The target was an integron gene cassette protein from bacteria.

Target sequence: MSIREVESSILDLRLEDDMLETPGMCRYAAERMLYVANESNLEEPRANIEILVWRKASSTEKDIHYALKASSPDGKIIFNPNPSPLFPQYVGPVEKAPGYIPQMTVTKEIL

Starting minibinder: MISPDIEIYDKDGEPITAEQLIELIKESGNHVEFYLFNPKTGEVYFITITLDPNDPDFKEEFEELLEIAIEIVEDN

Here is the predicted structure of the unmutated complex.
């Protein structure tokens, strides 16, 4: 399975579910993308699918931002369709997403 | 079945506590890697956390990120 199959499935999800781009819904978006990516990731070699998490605190609130990263021999793609002030919307190769250093990554291990 | 207790293991596969992970971040300068295991599903998750241990809120931030990781593992 190629990274393109994961990408295609997430693009289809964006067309079907407008909540992916709705401000404040970034955790929902990342978890939906994770579910879809894992379903399209059934054949070998499988892509490595990570949830990326950023945290920013203010004096009164905490902002948590969530996105997805898929990695395979074919390439590495960041899926961040839900924008935030610190990490603007970006979907594309990891090499062209400078400054995206998450505080936490969460990866389901493939057994 | 009752909700699973999510288990924490270091990168060598040995059981580890949240307090010990905090010490590992301090020792490395800003970074820790570990596993979460969901015994209900049998799924293993690899977690990386990068935080500045000189931040006065460091422990609170780590505990919040760990809670988020556990929730992601429980929800999926």

All structures and effects on binding described here were computed from models of the complex, and none was measured.

## Variant 1: Positions 61, 64 and 72

The starting design was the first template. Its second helix received arginine in place of Glu61, leucine in place of Glu64 and valine in place of Ile72. Both glutamates had formed salt bridges with target Arg55, while Ile72 had rested against target Ile51 and Val106.

With these edits, the binder was predicted to grip the target far more loosely than the template did. Arg61 set a positive charge beside target Arg55, Leu64 could not pair with it, and Val72 only grazed the target. Repulsion and lost contact probably both contributed.

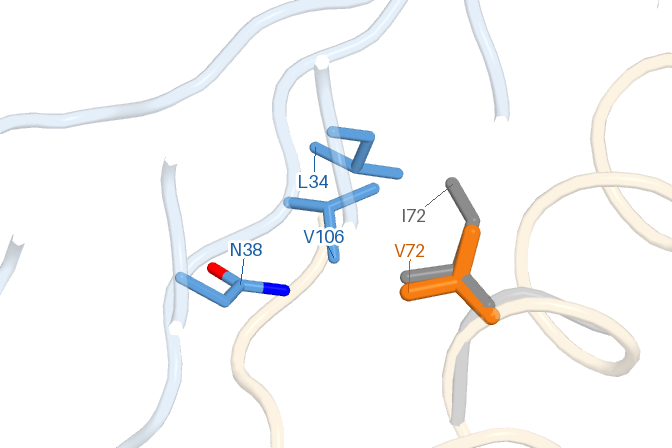
Valine in place of Ile72 near target Leu34, Asn38 and Val106, with the old binder laid onto the new pose (old side chain gray, new orange, target residues blue). Dashes in these pictures mark polar contacts in a single prediction; only those that persist from model to model count as bonds in the text.

## Variant 2: Positions 49, 65 and 75

The binder took valine in place of Ile49, alanine in place of Leu65 and glutamine in place of Asp75. Ile49, on the third strand, and Leu65, on the second helix, had both touched target Met104. Asp75 had paired with target Arg27 while lying near the like-charged Glu31.

The edits left a weaker predicted binder. Val49 still reached the methionine, but Ala65 hardly did, and Gln75 lost the salt bridge. Thinner hydrophobic cover and the missing charge were both plausible causes.

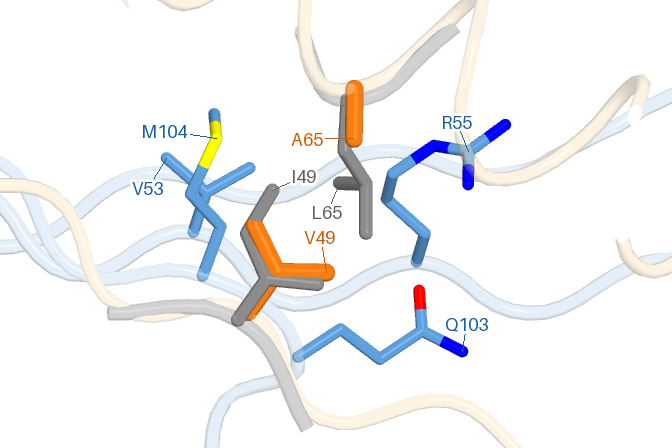
Alanine in place of Leu65 and valine in place of Ile49, with target Val53, Arg55, Gln103 and Met104.

## Variant 3: Positions 69 and 75

Arginine in place of Ala69 accompanied glutamine in place of Asp75. The binder's alanine had sat against target Met104, and its aspartate had paired with target Arg27.

The modelled interaction was severely undermined, and no reliable bound arrangement emerged. A long, charged side chain probably could not fit the alanine's snug hydrophobic site, although the other edit may have contributed.

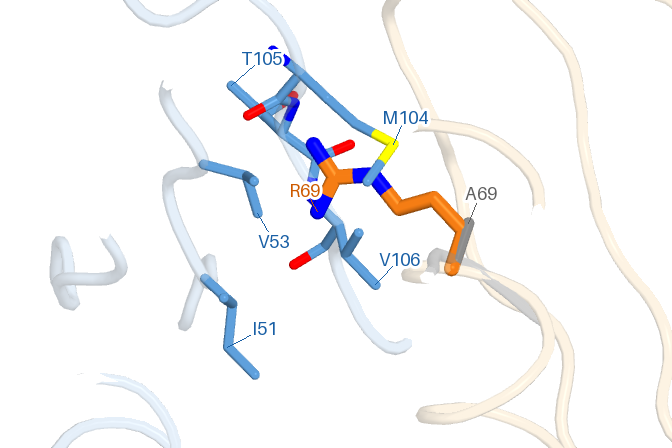
Arginine in place of Ala69, laid onto the template's pose, with target Ile51, Val53, Met104 and Val106.

## Variant 4: Positions 51 and 71

This variant had methionine in place of Leu51, a loop residue that had brushed target Gln103, and glycine in place of Glu71, which had formed a salt bridge with target Arg27.

The predicted interaction persisted essentially unaltered, and the template was retained. Met51 remained peripheral, while Gly71 hydrogen-bonded to the arginine through its backbone. That salt bridge seemed dispensable, perhaps because binder Asp75 also engaged Arg27.

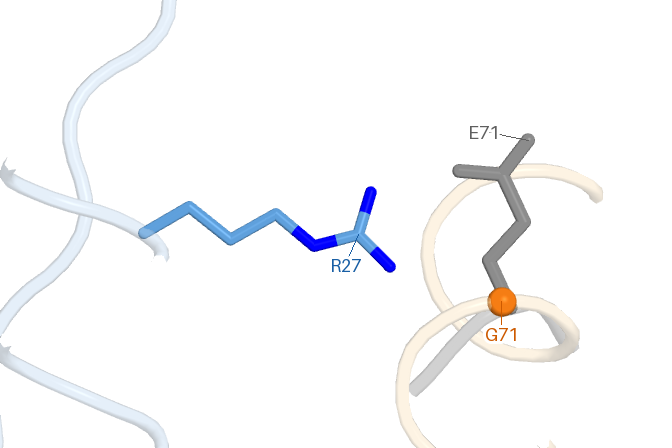
Glycine in place of Glu71, with target Arg27.

## Variant 5: Positions 45, 65 and 68

The edits were arginine in place of Tyr45, isoleucine in place of Leu65 and valine in place of Ile68. Tyr45 had lain against target Thr107 and Lys108, Leu65 against Met104, and Ile68 against Ile64, Tyr66 and Met104.

The binder was now expected to hold the target much more loosely. Ile65 added contacts with target Arg55 and Gln103, whereas Val68 lost target Ile64. Arg45 touched target Val106 and Lys108, and binder Glu43 no longer leaned on that lysine. Replacing a ring with a positive charge beside a lysine was the likeliest fault, though it was not tested alone.

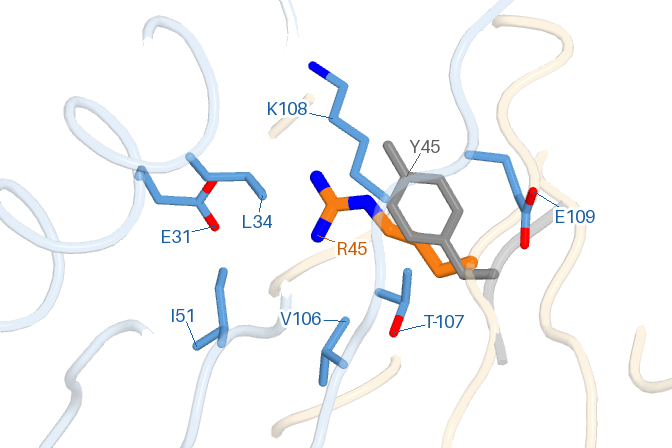
Arginine in place of Tyr45, with target residues including Val106, Thr107 and Lys108.

## Variant 6: Positions 65 and 71

The binder received phenylalanine in place of Leu65, which had touched target Met104, and aspartate in place of Glu71, a partner of target Arg27.

Together they made a stronger predicted binder, which became the template. Asp71 kept the salt bridge, while Phe65 spread across target Val53, Arg55, Gln103 and Met104. The broad ring probably filled space that leucine had left open, although the edits were not separated.

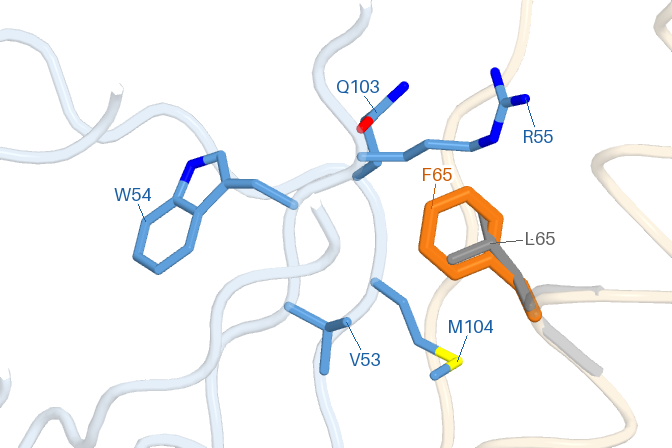
Phenylalanine in place of Leu65, with target Val53, Trp54, Arg55, Gln103 and Met104.

## Variant 7: Positions 46 and 72

Tyrosine in place of Phe46 came with leucine in place of Ile72. Phe46 had made a backbone hydrogen bond with target Thr107 and touched Glu109. Ile72 had met target Ile51 and Val106.

The modelled interaction was preserved at about the template's level, and neither edit was kept. Tyr46 reproduced the old contacts, and Leu72 traded target Val106 for Glu31. Both side chains were apparently similar enough to serve.

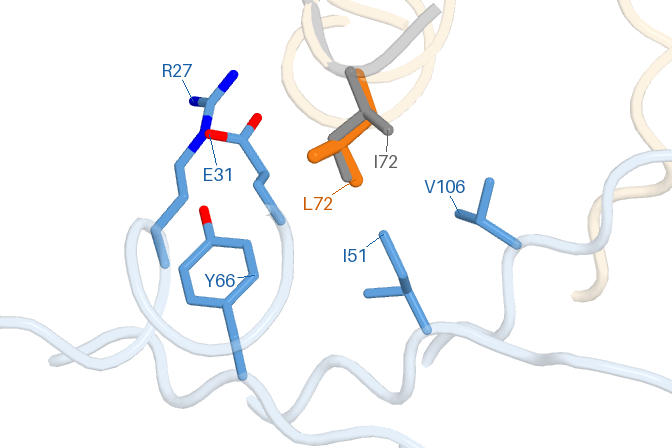
Leucine in place of Ile72, with target Arg27, Glu31, Ile51, Tyr66 and Val106.

## Variant 8: Positions 43 and 51

This variant carried lysine in place of Glu43, a strand residue salt-bridged to target Lys108, and histidine in place of Leu51, which had skimmed target Gln103.

Once these were introduced, the predicted interaction weakened. Lys43 still lay against the target's lysine, now with a like charge, and His51 made no lasting contact. The charge reversal probably outweighed a new hydrogen bond from binder Glu61 to target Gln103.

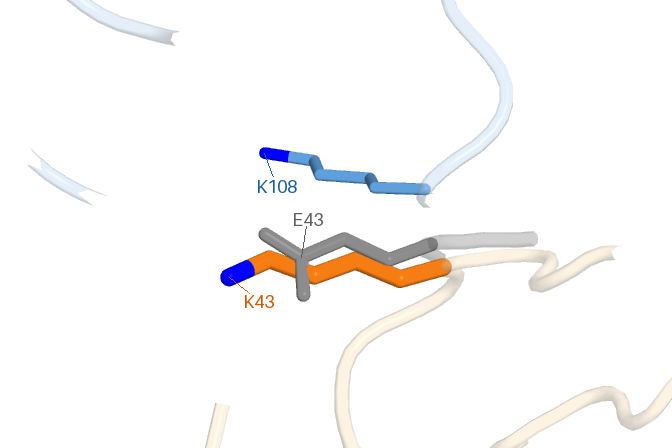
Lysine in place of Glu43, with target Lys108.

## Variant 9: Positions 45 and 61

The edits were phenylalanine in place of Tyr45, which had rested on target Thr107 and Lys108, and isoleucine in place of Glu61, which had both lain along target Arg55 and paired with its charge.

The binder was predicted to grip more tightly, and this variant became the template. Phe45 kept the ring's contacts, Ile61 still touched the arginine, and the backbone of binder Asn76 gained a hydrogen bond to target Lys108. Nonpolar contact with the arginine's long side chain may have been worth more than the lost salt bridge, but neither edit could be credited alone.

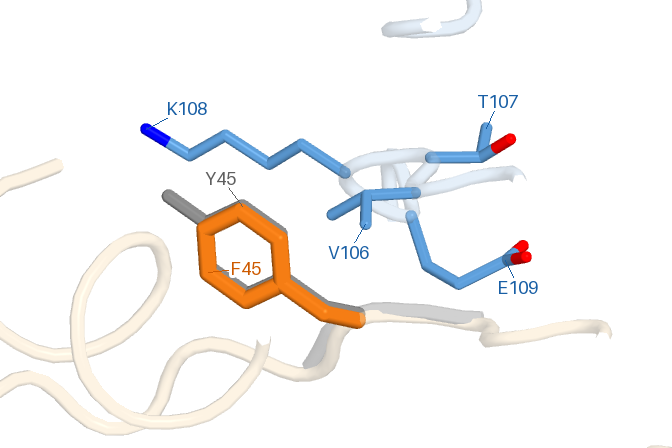
Phenylalanine in place of Tyr45, with target Val106, Thr107, Lys108 and Glu109.

## Variant 10: Positions 49 and 71

The binder took asparagine in place of Ile49, a neighbour of target Met104, and glutamine in place of Asp71, which had paired with target Arg27.

The edits left a far weaker predicted binder. Asn49 scarcely reached target Gln103 and Met104, while Gln71 hydrogen-bonded to the arginine. Since glycine had been tolerated at position 71, the polar amide beside the methionine was the stronger suspect.

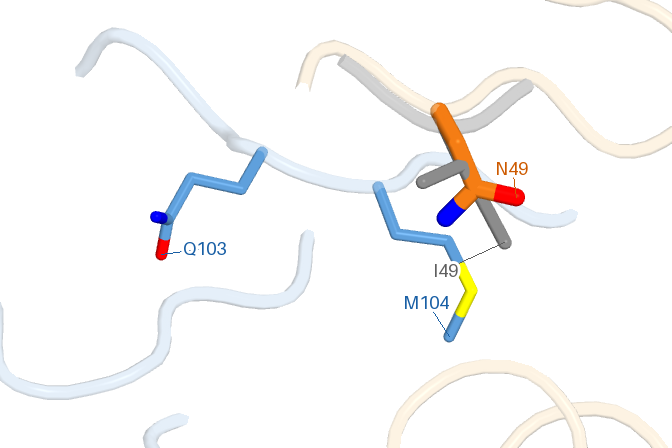
Asparagine in place of Ile49, with target Gln103 and Met104.

## Variant 11: Positions 3, 33 and 46

This variant combined aspartate in place of Ser3, isoleucine in place of Glu33 and serine in place of Phe46. Only Phe46 had consistently touched the target, at Thr107 and Glu109.

The computed interaction was roughly preserved, and the template stayed. Asp3 and Ile33 made no stable contacts, and Ser46 kept those of phenylalanine, although binder Thr48 lost its side-chain hydrogen bond to target Thr105. Position 46 seemed to work mainly through its backbone.

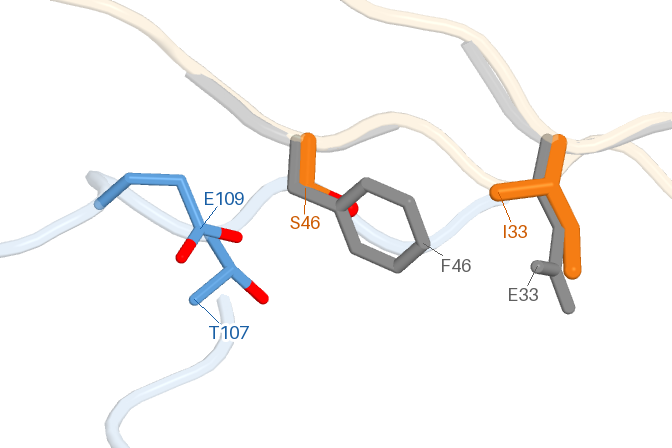
Serine in place of Phe46 and isoleucine in place of Glu33, with target Thr107 and Glu109.

## Variant 12: Positions 43 and 69

Isoleucine in place of Glu43 was paired with tyrosine in place of Ala69. The glutamate had formed a salt bridge with target Lys108, and the alanine had touched target Met104.

The predicted interaction weakened sharply, with no dependable placement of the binder. As with arginine, a bulky residue at position 69 probably crowded the interface, and removing the charge at 43 may have added to the loss.

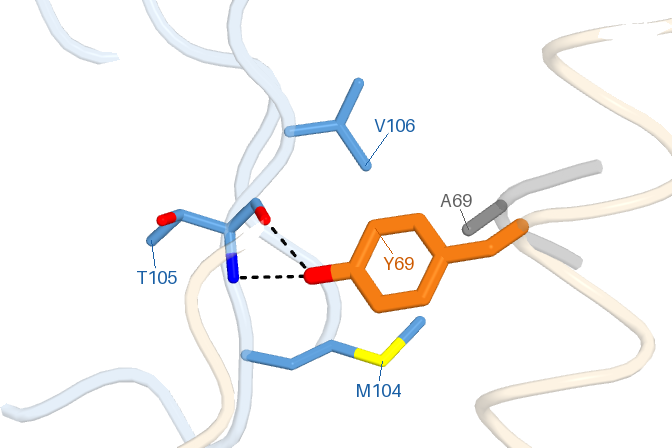
Tyrosine in place of Ala69, with target Met104, Thr105 and Val106.

## Variant 13: Positions 44 and 48

The binder's third strand received histidine in place of Val44 and arginine in place of Thr48. These residues had made backbone hydrogen bonds with target Glu109 and Thr105 respectively, and Val44 had also rested against the glutamate.

The binder was expected to grip about as tightly as the template, which was retained. Both backbone pairings survived, and His44 still touched the glutamate. Strands pair through main-chain atoms, which probably explained the tolerance.

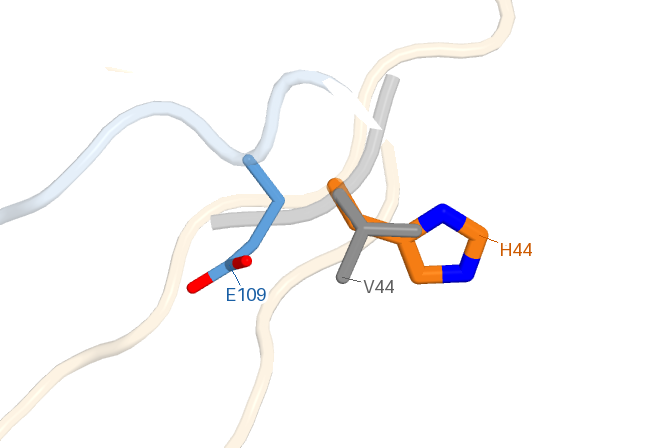
Histidine in place of Val44, with target Glu109.

## Variant 14: Positions 46, 64 and 68

The edits were tyrosine in place of Phe46, valine in place of Glu64 and tyrosine in place of Ile68. Phe46 had met target Thr107 and Glu109. Glu64 had paired with target Arg55 and Lys62 and touched Ile64, while Ile68 had contacted target Ile64, Tyr66 and Met104.

The result was a much weaker predicted binder. Tyr46 changed little, but Val64 lost the salt bridges. Tyr68 reached target Arg27 and Val53 and hydrogen-bonded to Glu31, yet binder Ala69 lost target Met104 and binder Asp75 lost target Arg27. The large ring may have gained its contacts by displacing the helix.

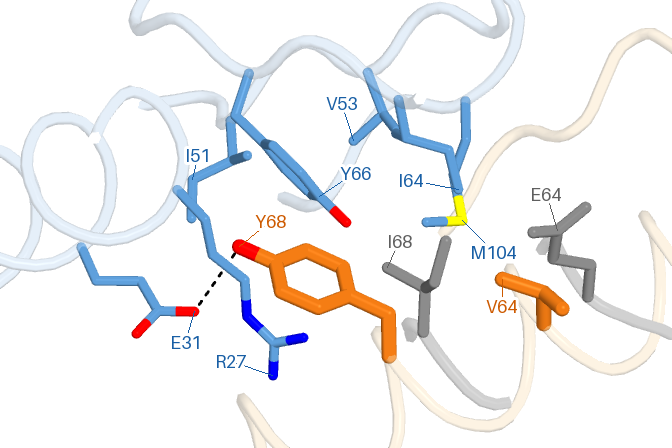
Tyrosine in place of Ile68 and valine in place of Glu64, with target residues including Arg27, Glu31, Ile64, Tyr66 and Met104.

## Variant 15: Positions 47, 68 and 76

This variant had valine in place of Ile47, valine in place of Ile68 and lysine in place of Asn76. Ile47 had touched target Met104 and Val106, and Ile68 target Ile64, Tyr66 and Met104. Asn76 had hydrogen-bonded through its backbone to target Lys108.

The modelled interaction was strengthened, making this the template. Val47 kept its contacts, Val68 traded target Ile64 for Val53, and Lys76 made no lasting contact. Binder Glu64 lost target Lys62, but binder Phe45, Thr50 and Leu51 gained target Val106, Ile101 and Pro102 respectively. Smaller side chains may have let the surfaces settle closer. Val68 had also appeared in variant 5, so its effect may have depended on its neighbours.

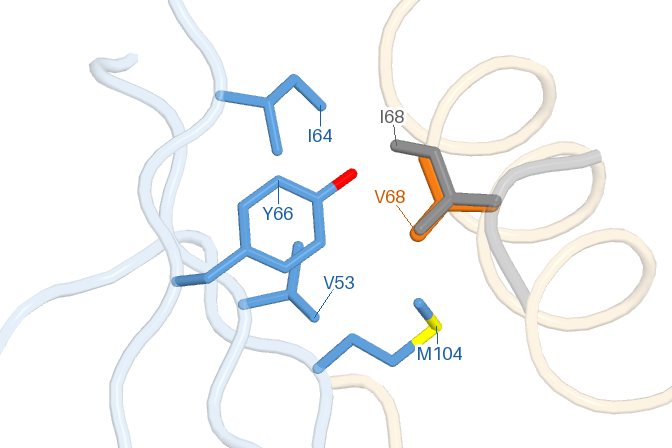
Valine in place of Ile68, with target Val53, Ile64, Tyr66 and Met104.

## Variant 16: Positions 44 and 46

The binder took leucine in place of Val44 and tyrosine in place of Phe46. Both old residues had touched target Glu109, and their backbones had paired with Glu109 and Thr107 respectively.

The predicted interaction persisted largely unaltered, so the template stayed. Those contacts remained, and Leu44 also reached target Leu111 without evident benefit, again suggesting that the backbone mattered most here.

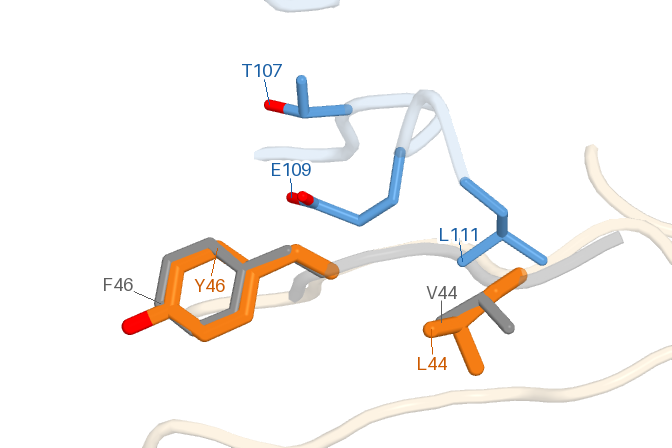
Leucine in place of Val44 and tyrosine in place of Phe46, with target Thr107, Glu109 and Leu111.

## Variant 17: Positions 49, 50 and 65

The edits were proline in place of Ile49, aspartate in place of Thr50 and aspartate in place of Phe65. Ile49 had touched target Met104, and Thr50 had met target Ile101 and paired with the Gln103 backbone. Phe65 had covered target Val53, Arg55 and Pro102 through Met104.

The binder was predicted to grip far more loosely, and no credible complex was obtained. Proline disrupts strands, and burying aspartate against a hydrophobic surface is costly, so several faults may have combined.

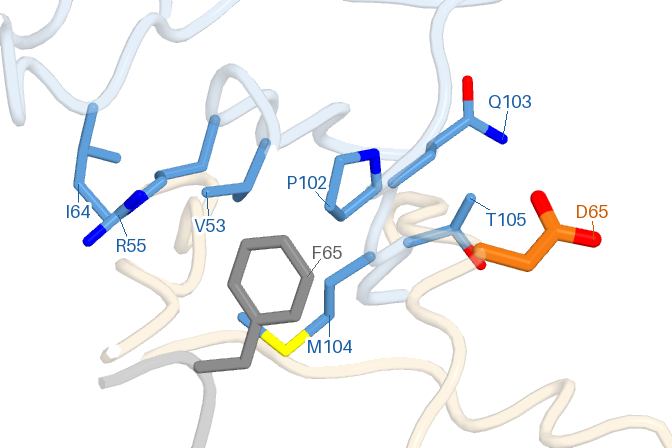
Aspartate in place of Phe65, laid onto the template's pose, with target residues including Val53, Arg55, Pro102 and Met104.

## Variant 18: Positions 35, 46 and 56

This variant carried glutamate in place of Tyr35, tryptophan in place of Phe46 and leucine in place of Pro56. Tyr35, on the second strand, had rested on target Glu109. Phe46 had met target Thr107 and Glu109, and Pro56, in a loop, had grazed target Ser58.

The edits left a far weaker predicted binder. Trp46 kept its contacts, but Glu35 and Leu56 held none. Binder Asp55 lost its hydrogen bond to target Ser58, and binder Glu60 its salt bridge with target Arg55. An acid near Glu109 and a disturbed loop were both possible causes.

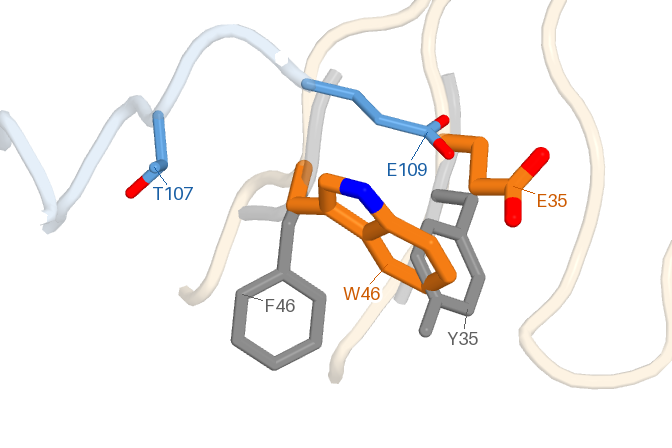
Tryptophan in place of Phe46 and glutamate in place of Tyr35, with target Thr107 and Glu109.

## Variant 19: Positions 35 and 51

Phenylalanine in place of Tyr35 came with proline in place of Leu51. The tyrosine had touched target Glu109, and the leucine target Pro102.

The modelled interaction was badly undermined. Phe35 kept its contact, but Pro51 only brushed target Gln103, and binder Thr50 lost target Ile101. Binder Asp55 left target Ser58 for Arg55, which binder Glu60 released. Proline probably reshaped the loop, though a role for the tyrosine's hydroxyl could not be excluded.

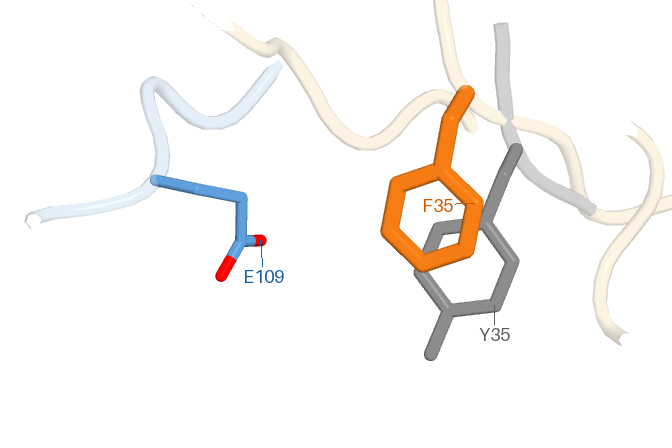
Phenylalanine in place of Tyr35, with target Glu109.

## The best design

Variant 15 was the best overall, with a confidently modelled interface and far stronger predicted binding than the starting design. It carried forward Phe45, Val47, Ile61, Phe65, Val68, Asp71 and Lys76.

Final sequence: MISPDIEIYDKDGEPITAEQLIELIKESGNHVEFYLFNPKTGEVFFVTITLDPNDPDFKEIFEEFLEVAIDIVEDK

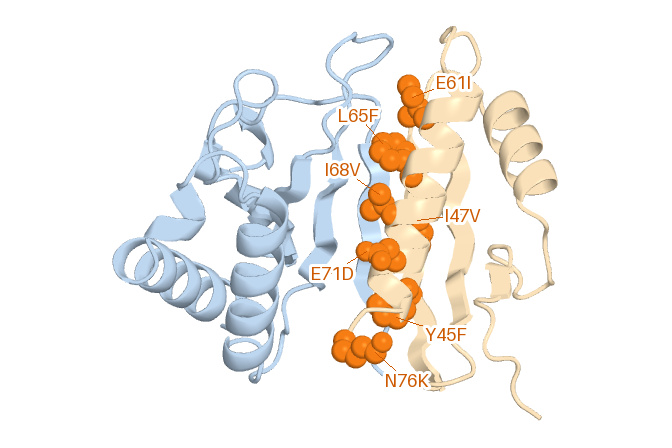
The whole final complex, with the target pale blue, the binder pale orange and the side chains that differ from the start as orange spheres.

## What the predictions favored

The predictions favored a binder strand whose backbone, at positions 44, 46, 48 and 50, paired with target Glu109, Thr107, Thr105 and Gln103. Side chains at 44, 46 and 48 could vary considerably.

The hydrophobic surface around target Met104, Val53 and Val106 was more selective. The favored binder residues were aromatic at 45 and 65, valine at 47 and 68, isoleucine at 49, alanine at 69, and isoleucine or leucine at 72.

At the edges, the models favored acids at binder positions 43, 64 and 75, facing target Lys108, Arg55 and Arg27, along with isoleucine at 61 and the original Tyr35. The charge at 71 appeared optional.

Most of these preferences were inferred from combined edits. With that caution, the predictions argued against positive charges beside target Arg55 or Lys108, bulk at binder positions 68 and 69, polar residues at 49 and 65, and proline in the pairing strand or just after it.